# Side-chain swaps in an antibody against a DUF2489 protein

Our target is a DUF2489 domain-containing protein from Gammaproteobacteria: MDRIFTNESELKRYASKAIELAGSLLESDADYLENVLELNSIGNRLVGEVWETEFHVFGVIASDTDHLPTKRVRPLCSATMLEKSDDELREIISSYRTEVSDACRRILSKYQNV

We start from this antibody Fv, with each chain numbered sequentially: VH: QVQLVESGGGLIQPGGSLRLSCAASGFNLRHHSMSWVRQAPGKGLEWVSVITDRGSTYYADSVKGRFTISRDNSKNTLYLQMNSLRAEDTAVYYCARPKLFTTTLLYWGQGTLVTVSS VL: QSALTQPPSASGSPGQSVTISCTGTSSNIGGGNYVSWYQQHPGKAPKLMIYEDSTRLSGVPDRFSGSKSGNTASLTVSGLQAEDEADYYCSSDVDSSYILVFGGGTKLTVL

Structure prediction before any mutation:
Amino acid sequence: MDRIFTNESELKRYASKAIELAGSLLESDADYLENVLELNSIGNRLVGEVWETEFHVFGVIASDTDHLPTKRVRPLCSATMLEKSDDELREIISSYRTEVSDACRRILSKYQNV
Amino acid sequence: QVQLVESGGGLIQPGGSLRLSCAASGFNLRHHSMSWVRQAPGKGLEWVSVITDRGSTYYADSVKGRFTISRDNSKNTLYLQMNSLRAEDTAVYYCARPKLFTTTLLYWGQGTLVTVSS
Amino acid sequence: QSALTQPPSASGSPGQSVTISCTGTSSNIGGGNYVSWYQQHPGKAPKLMIYEDSTRLSGVPDRFSGSKSGNTASLTVSGLQAEDEADYYCSSDVDSSYILVFGGGTKLTVL
Repeated sequence: MDRIFTNESELKRYASKAIELAGSLLESDADYLENVLELNSIGNRLVGEVWETEFHVFGVIASDTDHLPTKRVRPLCSATMLEKSDDELREIISSYRTEVSDACRRILSKYQNV
Repeated sequence: QVQLVESGGGLIQPGGSLRLSCAASGFNLRHHSMSWVRQAPGKGLEWVSVITDRGSTYYADSVKGRFTISRDNSKNTLYLQMNSLRAEDTAVYYCARPKLFTTTLLYWGQGTLVTVSS
Repeated sequence: QSALTQPPSASGSPGQSVTISCTGTSSNIGGGNYVSWYQQHPGKAPKLMIYEDSTRLSGVPDRFSGSKSGNTASLTVSGLQAEDEADYYCSSDVDSSYILVFGGGTKLTVL
């Protein structure tokens, strides 16, 4: 029980990535949805279930945006479809900006001491 | 933009009933606790009720047994059924969305007026 | 009715500071409960200004600050401006995270 070398290295890598993404979300709207979705994925790895944790809001956004085209899918969409999906995405992001910012600050506080 | 639009207010006699609606847009209601807050003319804010994302309900003592909060996630709409209305229920009723996992009321509607008078 | 006590009014001249108190008990403020502050201009819905005792909502000027000590929370408005004339309400949670109470409100007048 003294060594969980592979698991500890992996958890440390996820914690470092979470810190990076949280910082990016506080500083910029660049790749905002992608960063949110990655934090949802990382949150599931770090805490098991994101609900009622500091990662909760990322799970909510992932659930509300799972029907919208990702970067890989966008070239396959019509201009009209992209315009409508981008408007919906903008509304969702605006709706959660406070919760995302709070979650990011809590992630920085929790994991920068590790 | 998050919008919460209340409707269903009006003039009603004591003992009557009204159902208020709050139409939500810009987010999916299913993830949220939702609250009603009222304000009598010239008076302060009074919390009325909350329904959680899991469907549990809580009420102020002043309205327990008379008011029922509910929602329909498929219509993205919150409701307040108000029975046995009294003059002291006269107020503007606000629908509000709390910040996730808190009681802090982050988004507010513009309110609907309920007047209970003979 | 209101478990949180606020002064009914407060006033200050432009550029001055005013502090509005919100006093409760160990069960609604002093027990580590989070306090929020709302501003309401006449004829408008309330809007959130401060949450979690001292965190400003994005877009709220930094001349608004919140603090909490013991059973008393405080909202301080520094550098008073005419648009700060409004009603101010504190709130806290009671009994976990679902039940909310408000203070009685404070009418802030800018002289």

Every structure here is computed, and every statement about binding is a prediction drawn from those structures, not a measurement.

## Heavy F27->M and heavy R30->I

Our first candidate combines heavy F27->M with heavy R30->I, both in CDR-H1, and is predicted to diminish binding sharply. In the parent sequence, meaning our best design so far, heavy R30 hydrogen-bonds to target S63 and forms a salt bridge with target D64, while heavy F27 just grazes target S95 and Y96.

Isoleucine cannot replace those polar bonds, which may be part of the trouble. But the candidate cannot be placed reliably on the target, and we cannot divide the blame between the swaps.

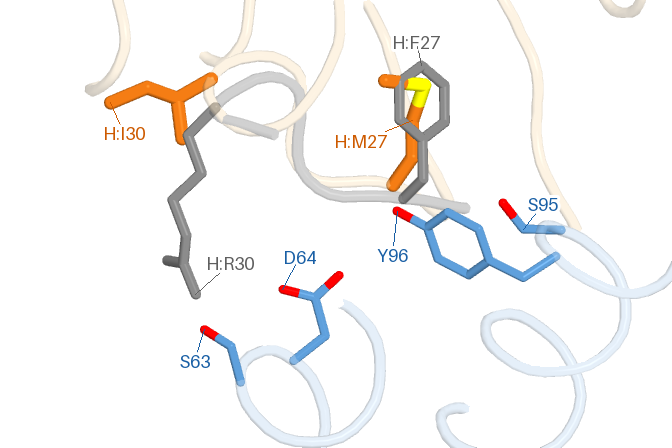
Heavy F27->M and R30->I overlaid on the parent's pose, with old side chains in gray, new ones in orange and target S63, D64, S95 and Y96 in blue. Throughout, dashed lines are the polar contacts of just the one model drawn; only those that persist from model to model count as bonds in the text.

## Heavy K99->M

Next, heavy K99->M in CDR-H3 leaves predicted binding essentially unchanged. The lysine rests against target E99 and forms a salt bridge with target D102, but also sits near the positive charge of target R106. Methionine simply packs against D102, so the lost attraction and the relieved repulsion may cancel. Nearby, light Y51 trades its packing on target T98 for a hydrogen bond to target R105. We keep the parent sequence.

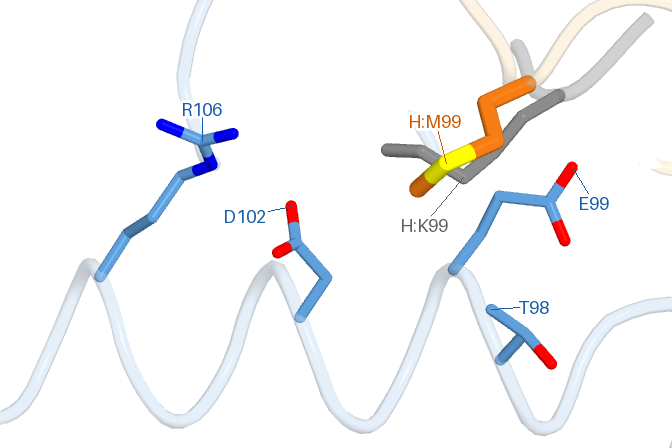
Heavy K99->M beside target T98, E99, D102 and R106.

## Heavy K99->M and light L57->I

Now pair heavy K99->M with light L57->I in CDR-L2, and the candidate is predicted to boost binding. The methionine again lies against target D102. Light L57 packs on target T98, whereas the isoleucine only brushes it. Packing is also lost between light Y51 and target T98, and between heavy N28 and target D64.

These contacts do not explain the gain. Since the methionine alone is neutral, the isoleucine seems to matter, either by itself or in combination. Both swaps enter the parent sequence.

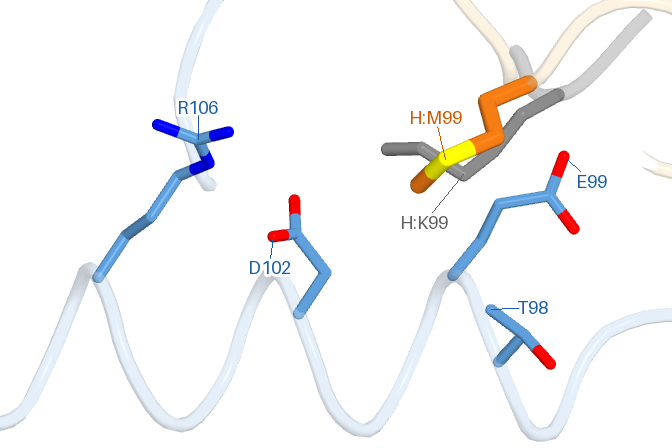
Heavy K99->M in the paired candidate, with target T98, E99, D102 and R106.

## Heavy P98->V

Heavy P98->V, in CDR-H3, is predicted to boost binding. Proline and valine both make only glancing contact with target E99, so look at their neighbours. Heavy F101 gains packing against target T53 and R106, and heavy L106 against target E99. Proline restricts the backbone, and replacing it plausibly lets the loop settle more closely onto the target. We carry the valine forward.

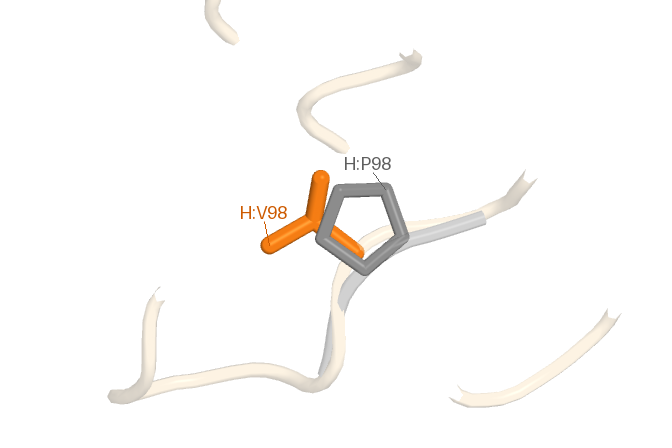
Heavy P98->V, with no target residue near enough to be drawn.

## Heavy L106->N

Farther along CDR-H3, heavy L106->N is predicted to diminish binding greatly. The leucine packs against target T98 and E99. Asparagine hydrogen-bonds to both instead, and heavy Y107 gains a bond to the backbone of target S94.

Why might new hydrogen bonds fail to help? Polar groups must give up water to form them, so they may repay less than the nonpolar packing they replace. The leucine stays.

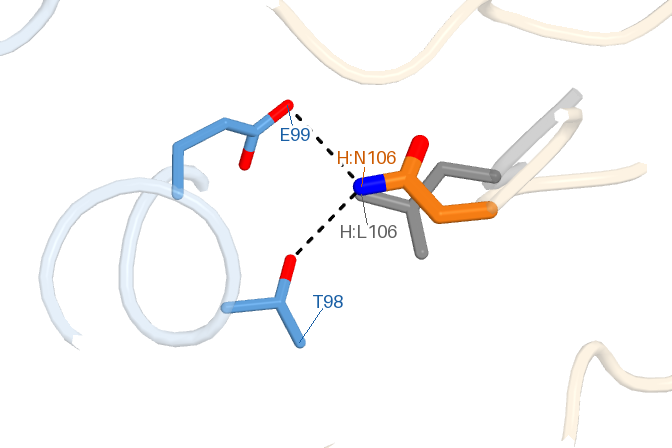
Heavy L106->N next to target T98 and E99.

## Heavy F27->L

Back in CDR-H1, we find that heavy F27->L is predicted to diminish binding. Either side chain only skims target S95 and Y96, yet with leucine here, heavy R97 loses its hydrogen bonds to target S95. The aromatic ring may therefore brace the neighbouring loop, and we retain it.

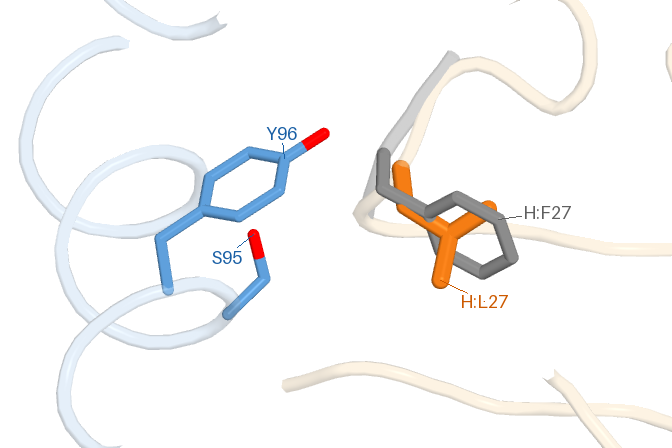
Heavy F27->L near target S95 and Y96.

## Heavy R97->N

At the base of CDR-H3, heavy R97->N is predicted to diminish binding. The arginine hydrogen-bonds to the side chain and backbone of target S95 and forms a salt bridge with target E99. Asparagine, shorter and uncharged, makes no lasting contact.

Heavy G26 and H31 pick up hydrogen bonds to target S95 and S63 respectively, and heavy L100 reaches target V60, but apparently these do not compensate. The parent sequence stands.

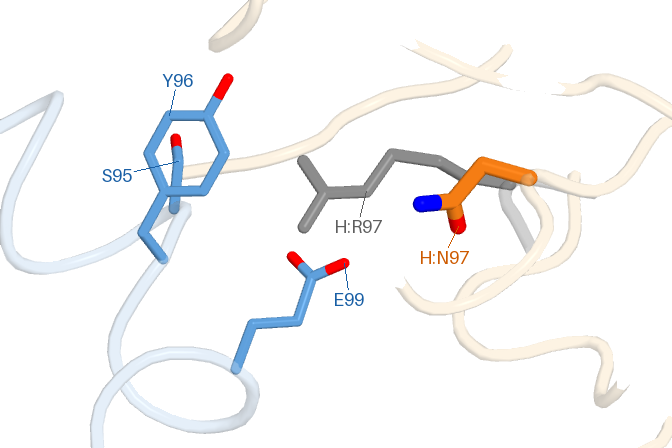
Heavy R97->N with target S95, Y96 and E99.

## Heavy R97->T

What about heavy R97->T? This swap, too, is predicted to diminish binding. Threonine holds no persistent contact with the target, although the backbone of heavy G26 again bonds to target S95. Together, the two replacements suggest that this site needs arginine's reach, its charge or both, so we keep it.

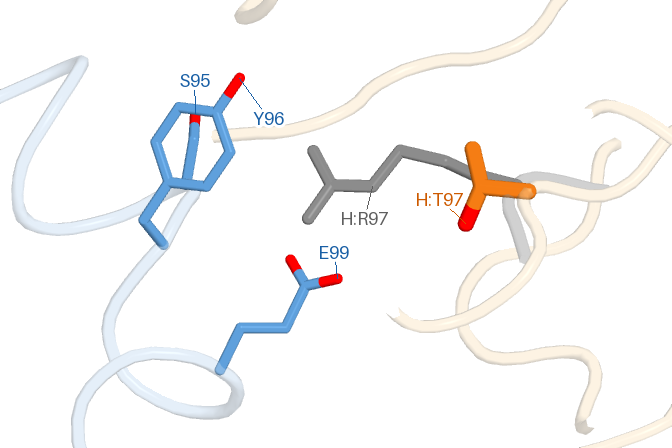
Heavy R97->T with target S95, Y96 and E99.

## Heavy L100->M

The candidate with heavy L100->M in CDR-H3 is predicted to diminish binding. Leucine nestles against target H56, V57, Y96 and E99, while its backbone hydrogen-bonds to E99. Methionine preserves all of this and even reaches target V60, so the contacts alone do not explain the decline. Perhaps the branched leucine fits more snugly, or the flexible methionine costs more to hold still. We stay with leucine.

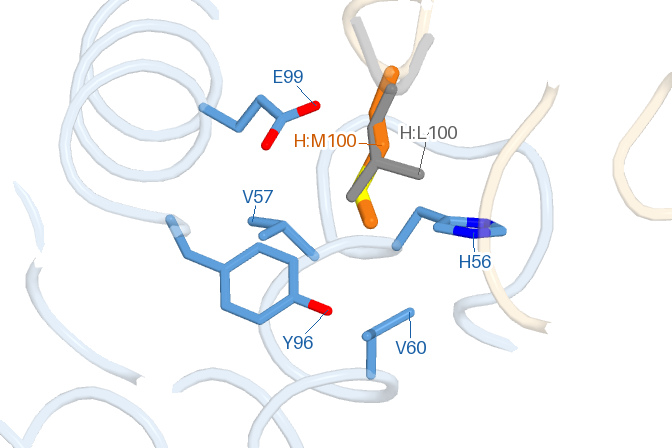
Heavy L100->M among target H56, V57, V60, Y96 and E99.

## Heavy L100->S

At the same position, heavy L100->S is predicted to diminish binding severely. Serine keeps the backbone bond to target E99 and adds a side-chain bond to it, while heavy H31 gains a bond to target S63. But all of leucine's packing disappears. This largely nonpolar patch seems to need covering, which would explain why serine costs more than methionine. Again, leucine remains.

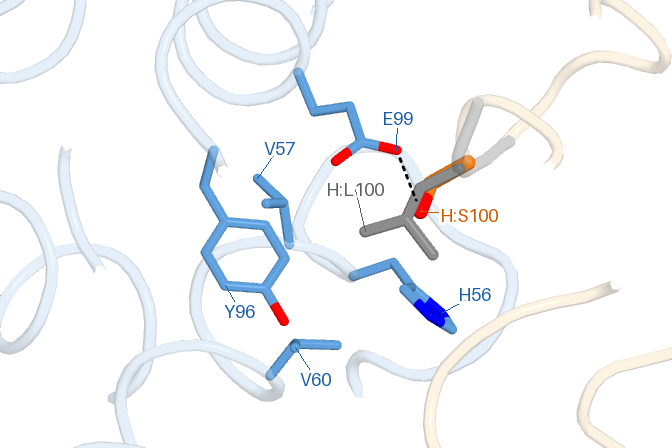
Heavy L100->S among target H56, V57, V60, Y96 and E99.

## Heavy F101->I

One residue along, heavy F101->I is predicted to boost binding. The phenylalanine lies across the target loop at E52, T53 and E54, and against target R106. Isoleucine keeps E52 and R106, leaves T53 and E54, and picks up H56 on the target helix. The backbone of heavy G26 also gains a hydrogen bond to target S95.

A compact, branched side chain may suit this meeting of loop and helix better than a flat ring. The isoleucine joins the parent sequence.

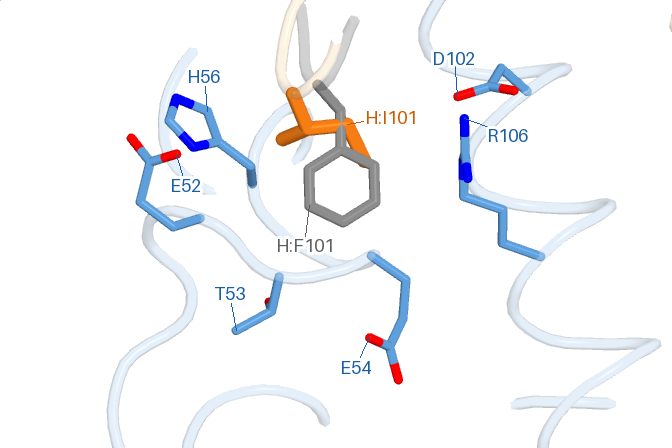
Heavy F101->I with target E52, T53, E54, H56, D102 and R106.

## Light Y51->R and light I57->H

Together, light Y51->R in the framework and light I57->H in CDR-L2 are predicted to diminish binding drastically. In the parent sequence, the tyrosine both packs against and hydrogen-bonds to target D102, and the isoleucine lightly touches target T98.

You might expect arginine to suit an aspartate, but target R105 and R106 lie nearby and could repel it. That remains a guess, because no dependable complex emerges and neither swap is tested alone. We take neither forward.

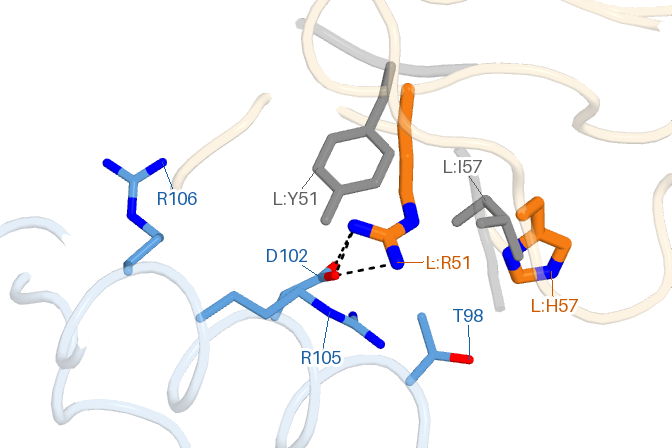
Light Y51->R and I57->H with target T98, D102, R105 and R106.

## Heavy Y107->P

At the end of CDR-H3, heavy Y107->P is predicted to diminish binding steeply. The tyrosine by now makes only faint contact with target S94, S95 and T98, and the candidate has no trustworthy bound arrangement for us to inspect. Proline removes both the aromatic ring and a backbone hydrogen-bond donor, so it may distort the base of the loop. We keep the tyrosine.

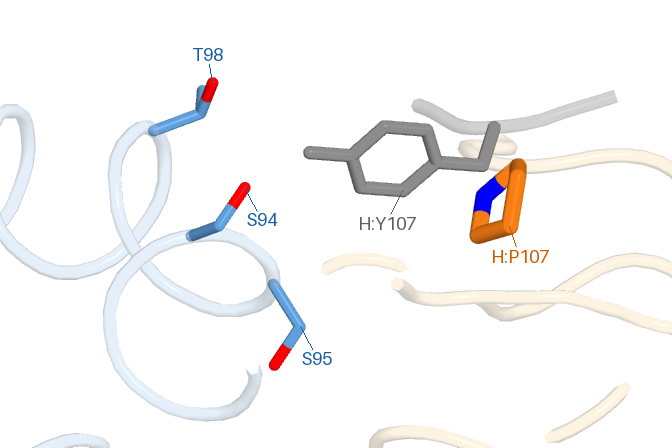
Heavy Y107->P beside target S94, S95 and T98.

## Light S58->G

With light S58->G in CDR-L2, predicted binding holds about level. Neither serine nor glycine engages the target consistently, which fits a position outside the working interface. The parent sequence is unchanged.

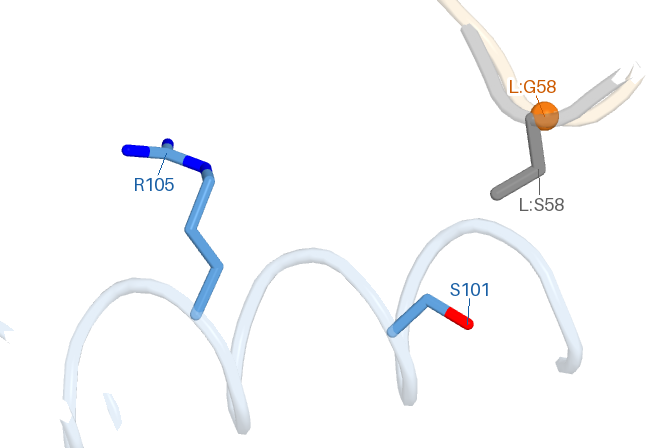
Light S58->G with target S101 and R105.

## Heavy P98->V, K99->M and F101->I with light L57->I

Our best design carries these four swaps. Its interface is modelled with confidence, and it is predicted to bind far better than the starting antibody.

Here is its sequence: VH: QVQLVESGGGLIQPGGSLRLSCAASGFNLRHHSMSWVRQAPGKGLEWVSVITDRGSTYYADSVKGRFTISRDNSKNTLYLQMNSLRAEDTAVYYCARVMLITTTLLYWGQGTLVTVSS VL: QSALTQPPSASGSPGQSVTISCTGTSSNIGGGNYVSWYQQHPGKAPKLMIYEDSTRISGVPDRFSGSKSGNTASLTVSGLQAEDEADYYCSSDVDSSYILVFGGGTKLTVL

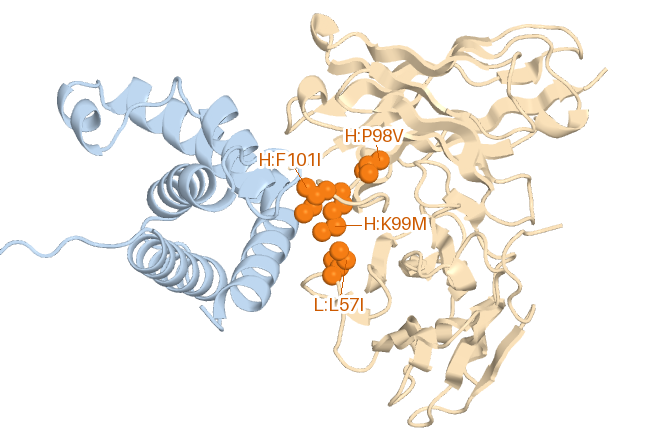
The whole final complex, with the target in pale blue, the binder in pale orange and the side chains that differ from the start as orange spheres.

So what does this target want? The predictions favor a CDR-H3 rich in nonpolar side chains: leucine at heavy 100 against target H56, V57 and Y96, isoleucine at heavy 101 against target E52, H56 and R106, and leucine at heavy 106 over target T98 and E99. Methionine at heavy 99 shows a benefit only alongside isoleucine at light 57.

Around that packing, they favor polar anchors, most clearly arginine at heavy 97 for target S95 and E99. The best design also keeps heavy R30 on target D64 and light Y51 on target D102, though the evidence for each comes from paired swaps. Phenylalanine at heavy 27 and valine at heavy 98 appear to help by shaping the loops.

And the predictions warn against trading the packing leucines for small polar residues, shortening heavy R97 or putting proline at heavy 107. On this surface, an added hydrogen bond need not repay lost packing, and a residue that scarcely meets the target can still matter.